Biochemist: The target is phosphatidylinositol-4-phosphate 5-kinase from Aquipluma nitroreducens: MREYTLKDGKVNGSYKFYNELGRLVSDQYYKDGEPNGYLKTFYPSGQVKSEGNMKPGGDISGPTREYYENGTLKSDGMISGQFPNISTQTKNYSEDGKLRSEIITSNGEFVYSVTYDDQGRITSEQKPGNIISYWYEQNTGKRHVSINGVEQK

The starting design is a 68-residue minibinder: DEEFFEAALRAMRNIMRLAKSNPDEAIKILRILIFYVDDRSERNPPSPKIFYLQQMLRNLLDEFEKRR

Predicted complex (target, then binder):
């Protein structure tokens, strides 16, 4: 089921889509019959699950966000390019608000990632073919580095 | 439609490759592709190829979500 308004015979404003159970699935803003503005998706509870933006011609570039059902930030990202050549940069958070990872893709392919521990210290970095791991001594905080499984001095 | 379909297939292959090591990001990109294809089909009734593509994308998303 869909809920929308027409202006001069074209979709204008909020365009809501509901599933078979009558639950709101998405809300997308239209101008003059074309997606142009916000795009939101929802949990079954009605809470916002994701936010993004769409422009005419299938341009979805711009900031994106995802939320845990309790409303805290789950991810904060940037989309660049246009279908089919979409690139992304995403920061991922745990429910306590701590940054856990960041990942970059280009045309759906992996480019770079980094992960963090509970104290905000880097625990890994990855590029195609290269993995750098970091671990920290419990008592001193001394950092150890391993490259592709080979510990460095 | 044929150019669009072939481009979507390439994107799906890249998404599947990404999912091996970065499943959450692959799911995000897959949802973006699904929204794009669905929005396009809403404005212009989908050809049989595009309808098949919509089914393939949803099946792939279900597959990825089962493995989380």
């Amino acid at each position: 089921m869909r809920e929308y308004t027409l202006k001069d015979g074209k979709v204008n404003g909020s365009y809501k889509f509901y599933n078979e159970l009558g639950r709101l699935v998405s809300d997308q803003y239209y101008k003059d019959g074309e997606p142009n503005g916000y795009l939101k998706t929802f949990y079954p509870s009605g809470q916002v699950k994701s936010e993004g933006n769409m422009k005419p011609g299938g341009d979805i570039s711009g900031p994106t966000r995802e939320y845990y059902e309790n409303g805290t930030l789950k991810s904060d990202g940037m989309i660049s390019g246009q279908f089919p050549n979409i690139s992304t940069q995403t920061k991922n958070y745990s429910e306590d608000g701590k940054l856990r990872s960041e990942i970059i893709t280009s045309n759906g392919e992996f480019v770079y990632s980094v992960t963090y521990d509970d104290q905000g210290r880097i625990t890994s970095e990855q590029k195609p073919g290269n993995i750098i791991s970091y671990w920290y001594e419990q008592n001193t905080g001394k950092r150890h580095v391993s490259i592709n499984g080979v510990e460095q001095k | 439609d044929e150019e669009f379909f072939e481009a979507a297939l390439r994107a799906m292959r890249n998404i599947m490759r990404l999912a091996k090591s970065n499943p959450d990001e692959a799911i995000k990109i897959l949802r973006i592709l699904i929204f794009y294809v669905d929005d396009r089909s809403e404005r212009n009734p989908p050809s049989p190829k595009i309808f098949y593509l919509q089914q393939m994308l949803r099946n792939l998303l279900d597959e990825f979500e089962k493995r989380r």

How does it sit?

Structural biologist: Its first two helices lie across the target's strands and loops, with binder F4, A7, L33 and Y36 gathered around target F83. All structures and binding outcomes here are computed, not measured.

Biochemist: Binder R31 lies near target K49, Y36 touches G58 and F83, D39 hydrogen-bonds to Y30, and E42 pairs with R2. Would R31->K, Y36->L, D39->E and E42->S hurt its grip?

Structural biologist: Yes, predicted binding weakens. L36 keeps both contacts, but the other three lose steady contact, so missing polar interactions may be responsible.

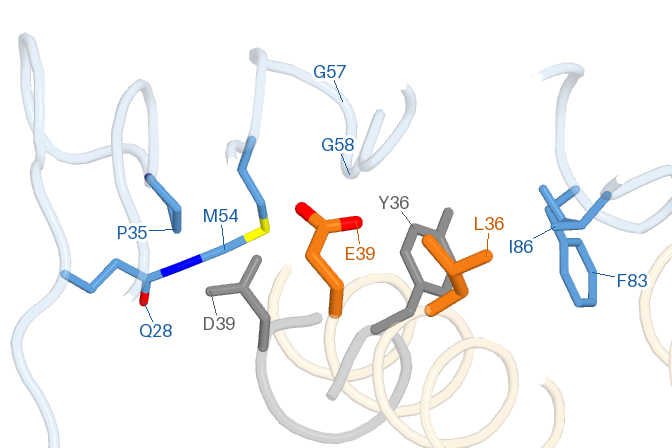
Y36->L and D39->E near target P35, G58 and F83, with old side chains gray, new ones orange and target residues blue. Only one of the repeated predictions is pictured each time, with dashes for its possible hydrogen bonds; a bond that most other predictions lack is treated as absent in the text.

Biochemist: K28 forms a salt bridge with target E66, while F35 touches L39 and Y36 touches F83. How would you classify K28->F, F35->Y and Y36->F?

Structural biologist: Predicted binding is greatly decreased, with no reliable placement. Losing the salt bridge may contribute.

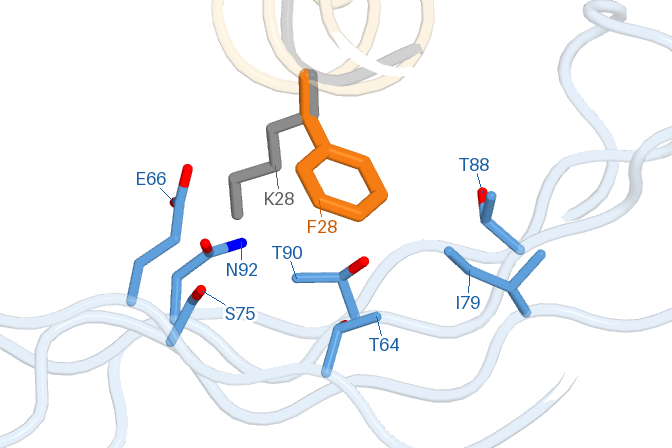
K28->F overlaid on the earlier pose, near target E66 and N92.

Biochemist: A8 grazes target F83, E25 hydrogen-bonds to T88 and T90, I32 meets I60 and I79, and R43 pairs with E34. Do A8->M, E25->R, I32->N and R43->K improve or spoil binding?

Structural biologist: They are predicted to spoil it, leaving the pose uncertain. Arginine cannot replace glutamate as a hydrogen-bond acceptor, and asparagine probably suits the target's isoleucines poorly.

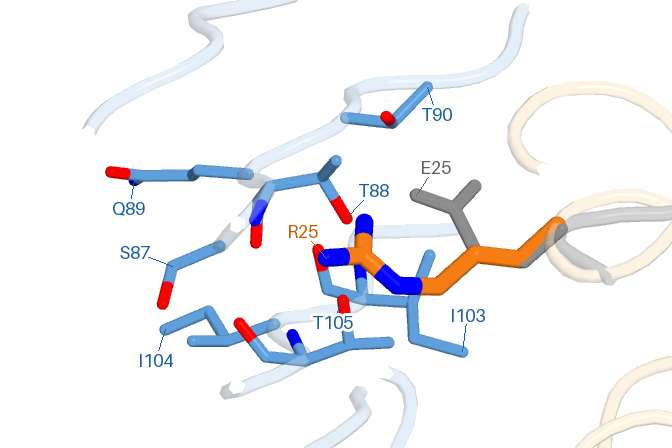
E25->R overlaid on the earlier pose, near target T88 and T90.

Biochemist: F4 touches target F83, I15 grazes G108, I29 meets T88 and T105, and D39 bonds to Y30. Would F4->L, I15->A, I29->A and D39->E weaken binding?

Structural biologist: Yes, severely in the prediction. No dependable pose emerges; smaller side chains may leave packing gaps.

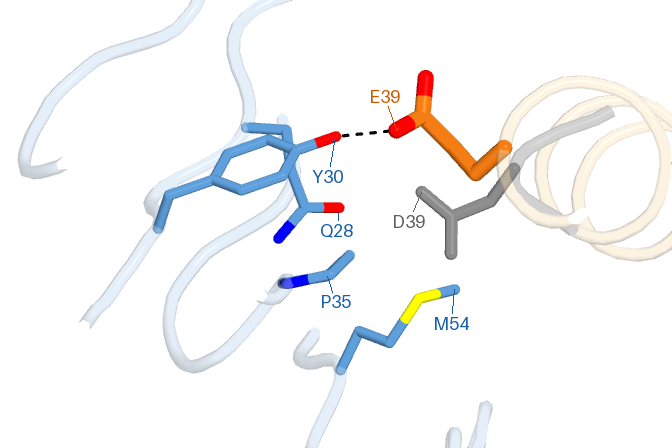
D39->E near target Y30 and P35.

Biochemist: What about A8->V beside target F83, with E25->D, D39->P and E42->A, whose old side chains bond to target T88 and T90, Y30, and R2?

Structural biologist: Expected binding falls sharply, without a settled pose. Proline may disrupt the second helix, and aspartate may not reach the threonines.

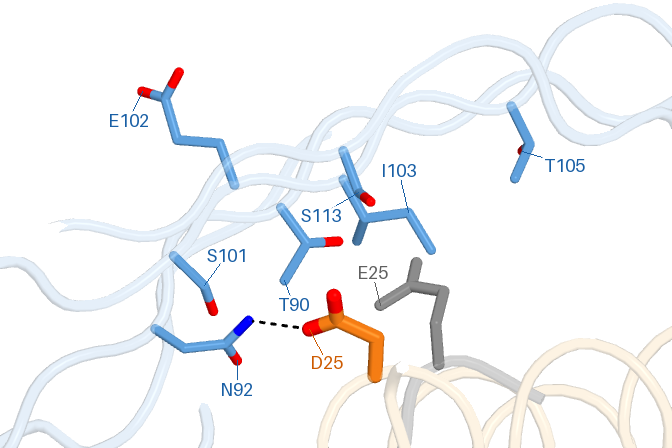
E25->D near target T90 and I103.

Biochemist: I15 skims target G108, while K28 and E42 pair with target E66 and R2. Do I15->N, K28->H and E42->R help or harm?

Structural biologist: They greatly harm predicted binding. The placement is uncertain, but both charge pairings are probably lost.

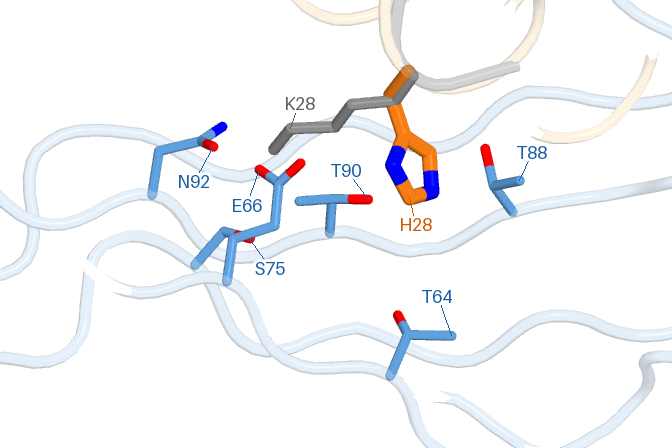
K28->H overlaid on the earlier pose, near target E66 and N92.

Biochemist: Would D39->R and E42->M, replacing the partners of target Y30 and R2, loosen the grip?

Structural biologist: No, predicted binding improves, making this variant the running best. R39 rests against target G58, and M42 has no steady contact. Binder Y36 gains target I60, K28 bonds to T64, and I29 trades T88 for G108. The acids appear dispensable, perhaps because the helix settles differently.

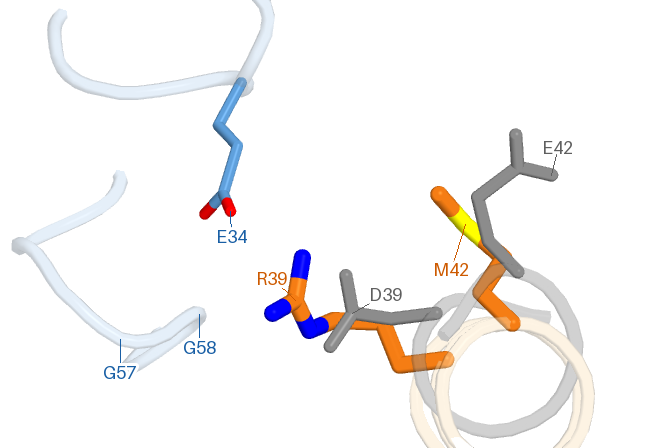
D39->R and E42->M near target E34 and G58, with the old binder overlaid on the new pose.

Biochemist: Now F4 touches target F83, I15 grazes G108, I29 meets T105 and G108, and F35 covers M54, G58 and I60. How do you classify F4->M, I15->L, I29->H and F35->V?

Structural biologist: As a large predicted decrease, with no trustworthy pose. Polar histidine may fit poorly at 29, though no mutation is isolated.

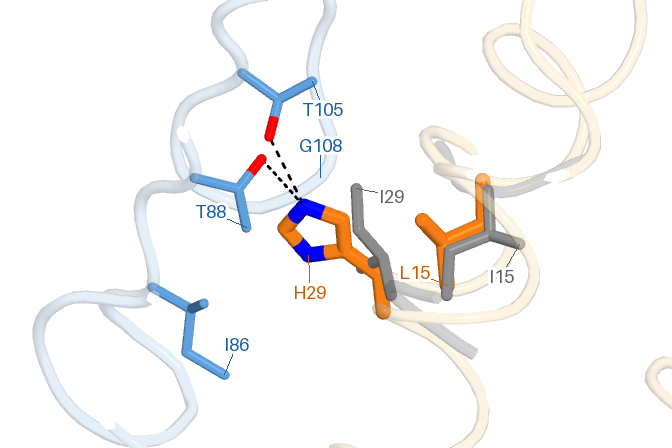
I29->H and I15->L near target T105 and G108.

Biochemist: K28 bonds to target T64 and T90, I29 meets T105, and Y36 touches I60, F83 and I86. Do K28->N, I29->Q and Y36->I improve or spoil things?

Structural biologist: They spoil predicted binding. The binder adopts another pose: N28 meets target Y15 and Y30, Q29 grazes F17, and I36 lacks a steady partner. Lost hydrophobic packing may explain the move.

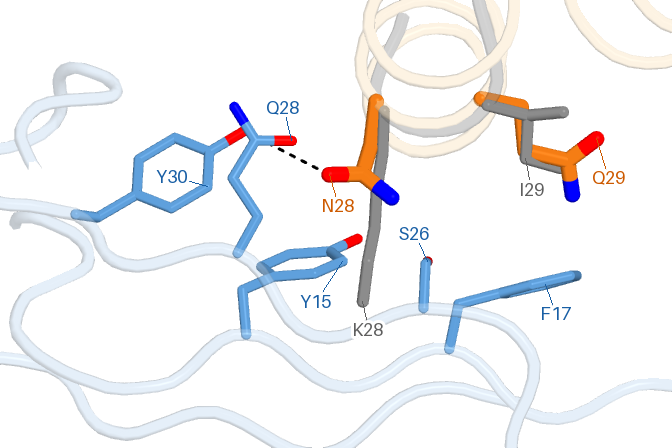
K28->N and I29->Q near target Y15, F17 and Y30, with the old binder overlaid on the new pose.

Biochemist: E25 bonds to target T88 and T90, I29 touches T105, I32 meets I60, I79 and I86, and R68 approaches K74. Would E25->A, I29->Q, I32->V and R68->M hurt?

Structural biologist: Yes, modelled binding is far weaker and the pose unresolved. Any relief of charge repulsion at 68 seems outweighed by lost hydrogen bonds and packing.

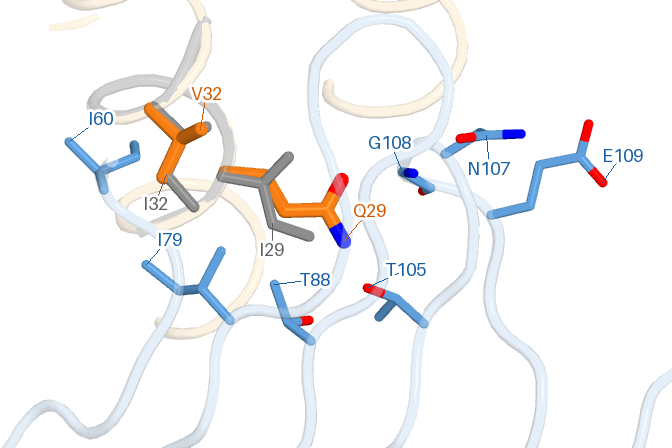
I29->Q and I32->V overlaid on the earlier pose, near target I60, I79 and T105.

Biochemist: L33 and Y36 contact target F83, and R39 contacts G58. Which way do L33->N, Y36->L and R39->F move binding?

Structural biologist: Steeply down in the prediction, with no reliable placement. Asparagine may be too polar beside that aromatic ring.

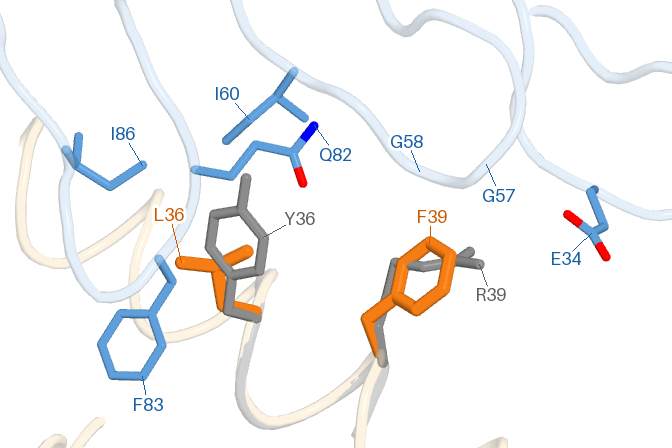
R39->F and Y36->L overlaid on the earlier pose, near target G58 and F83.

Biochemist: F4 touches target F83, L18 rests on T105 and F110, and R68 neighbors K74. Are F4->M, L18->N and R68->T helpful or harmful?

Structural biologist: Very harmful to predicted binding. The pose is unclear, but asparagine plausibly sacrifices leucine's hydrophobic contact.

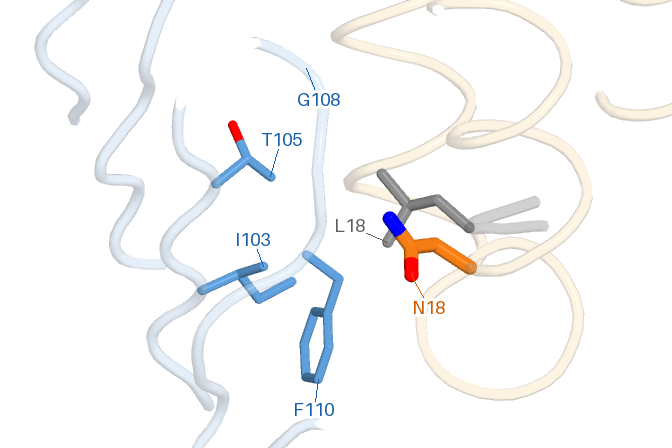
L18->N near target T105 and F110.

Biochemist: N14 bonds to target N107's backbone, S21 has no steady partner, and L33 touches F83. Would N14->R, S21->V and L33->V weaken the grip?

Structural biologist: No, predicted binding improves, and this becomes the running best. R14 keeps the backbone bond and adds one to target N85, V21 reaches F110, and V33 retains F83. Binder R17 also pairs with target E109, and Y36 bonds to I60's backbone, though some packing is lost elsewhere. Longer reach and added hydrophobic surface may both help.

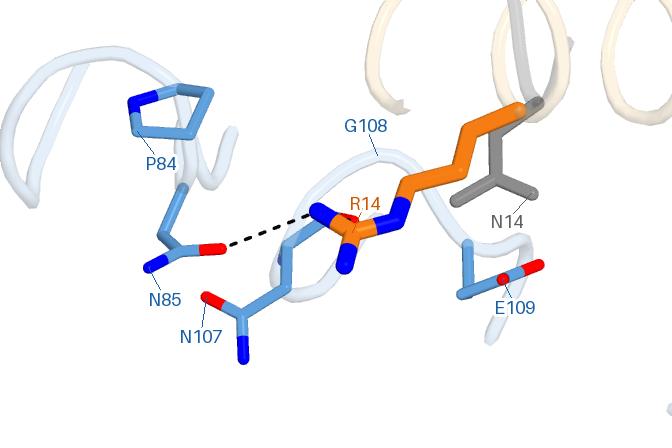
N14->R near target N85 and N107.

Biochemist: E25 still bonds to target T88 and T90, while R10, K28 and R39 only graze target P84, E66 and M54, respectively. How would you class R10->Q, E25->D, K28->H and R39->K?

Structural biologist: Predicted binding is greatly decreased, without a dependable pose. Shortening E25 is again a suspect, though never tested alone.

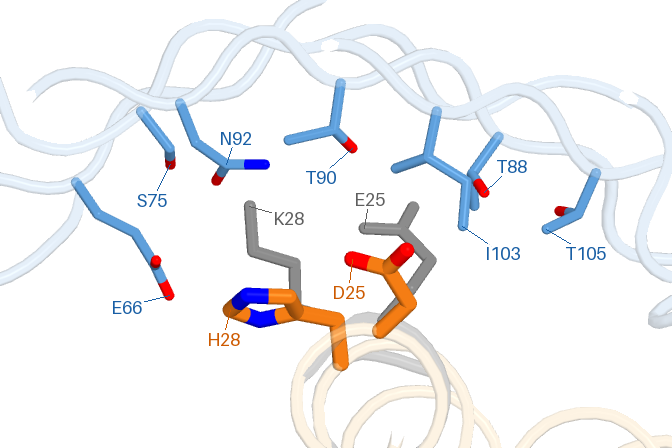
E25->D and K28->H overlaid on the earlier pose, near target E66, T88 and T90.

Biochemist: L18 contacts target T105 and F110, and R39 skims M54. Do L18->S and R39->Q improve or spoil binding?

Structural biologist: They are expected to spoil it badly, and no clear pose emerges. Small, polar serine probably cannot cover target F110 as leucine does.

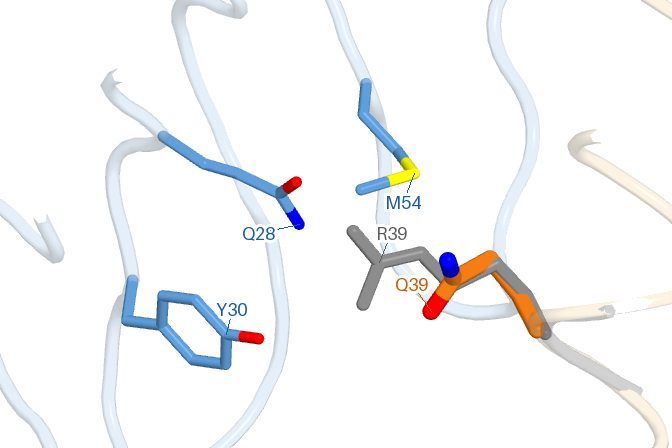
R39->Q overlaid on the earlier pose, near target Y30 and M54.

Biochemist: R10 grazes target P84, F35 touches M54 and I60, and binder I50 and F64, in the third helix, lack steady target contacts. Would R10->L, F35->V, I50->L and F64->L hurt?

Structural biologist: No, predicted binding improves, so all are kept. L10 still grazes target P84, V35 retains I60, and L50 and L64 stay uninvolved. Binder R14 and R39 gain bonds to the backbones of target P84 and G58, while I29 and Y36 lose some packing. These contacts don't reveal which mutation helps.

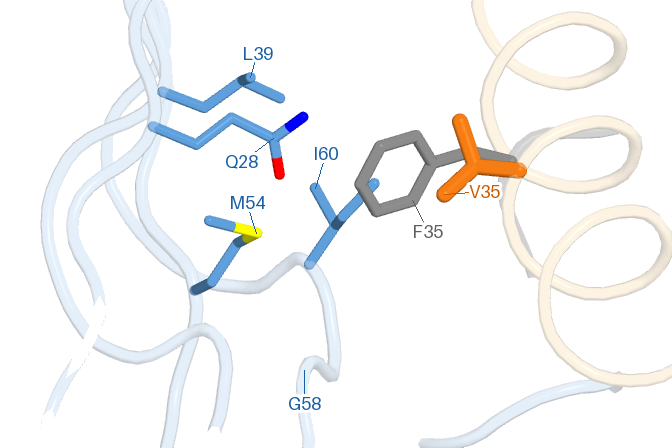
F35->V near target M54 and I60.

Biochemist: Which design is best overall?

Structural biologist: That variant, predicted to bind far better than the start. It carries R10->L, N14->R, S21->V, L33->V, F35->V, D39->R, E42->M, I50->L and F64->L: DEEFFEAALLAMRRIMRLAKVNPDEAIKILRIVIVYVDRRSMRNPPSPKLFYLQQMLRNLLDELEKRR

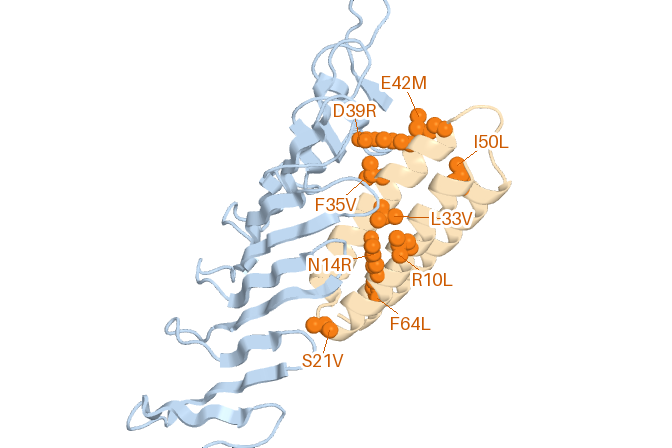
The final complex, with the target pale blue, the binder pale orange and changed side chains as orange spheres.

Biochemist: What does this target want from a binder?

Structural biologist: The predictions favor hydrophobic cover: binder F4, A7, V33 and Y36 around target F83, L18 and V21 on target F110, and I32 against target I60, I79 and I86, flanked by binder I29 and V35. They also favor long polar side chains: E25 for target T88 and T90, R14 and R39 for loop backbones, and positive R17 and K28 for target E109 and E66.

They disfavor polar replacements at binder 18, 29, 32 and 33, and every variant replacing F4, E25, K28 or Y36 fares worse. Because the mutations come in groups, each single-position preference remains an inference.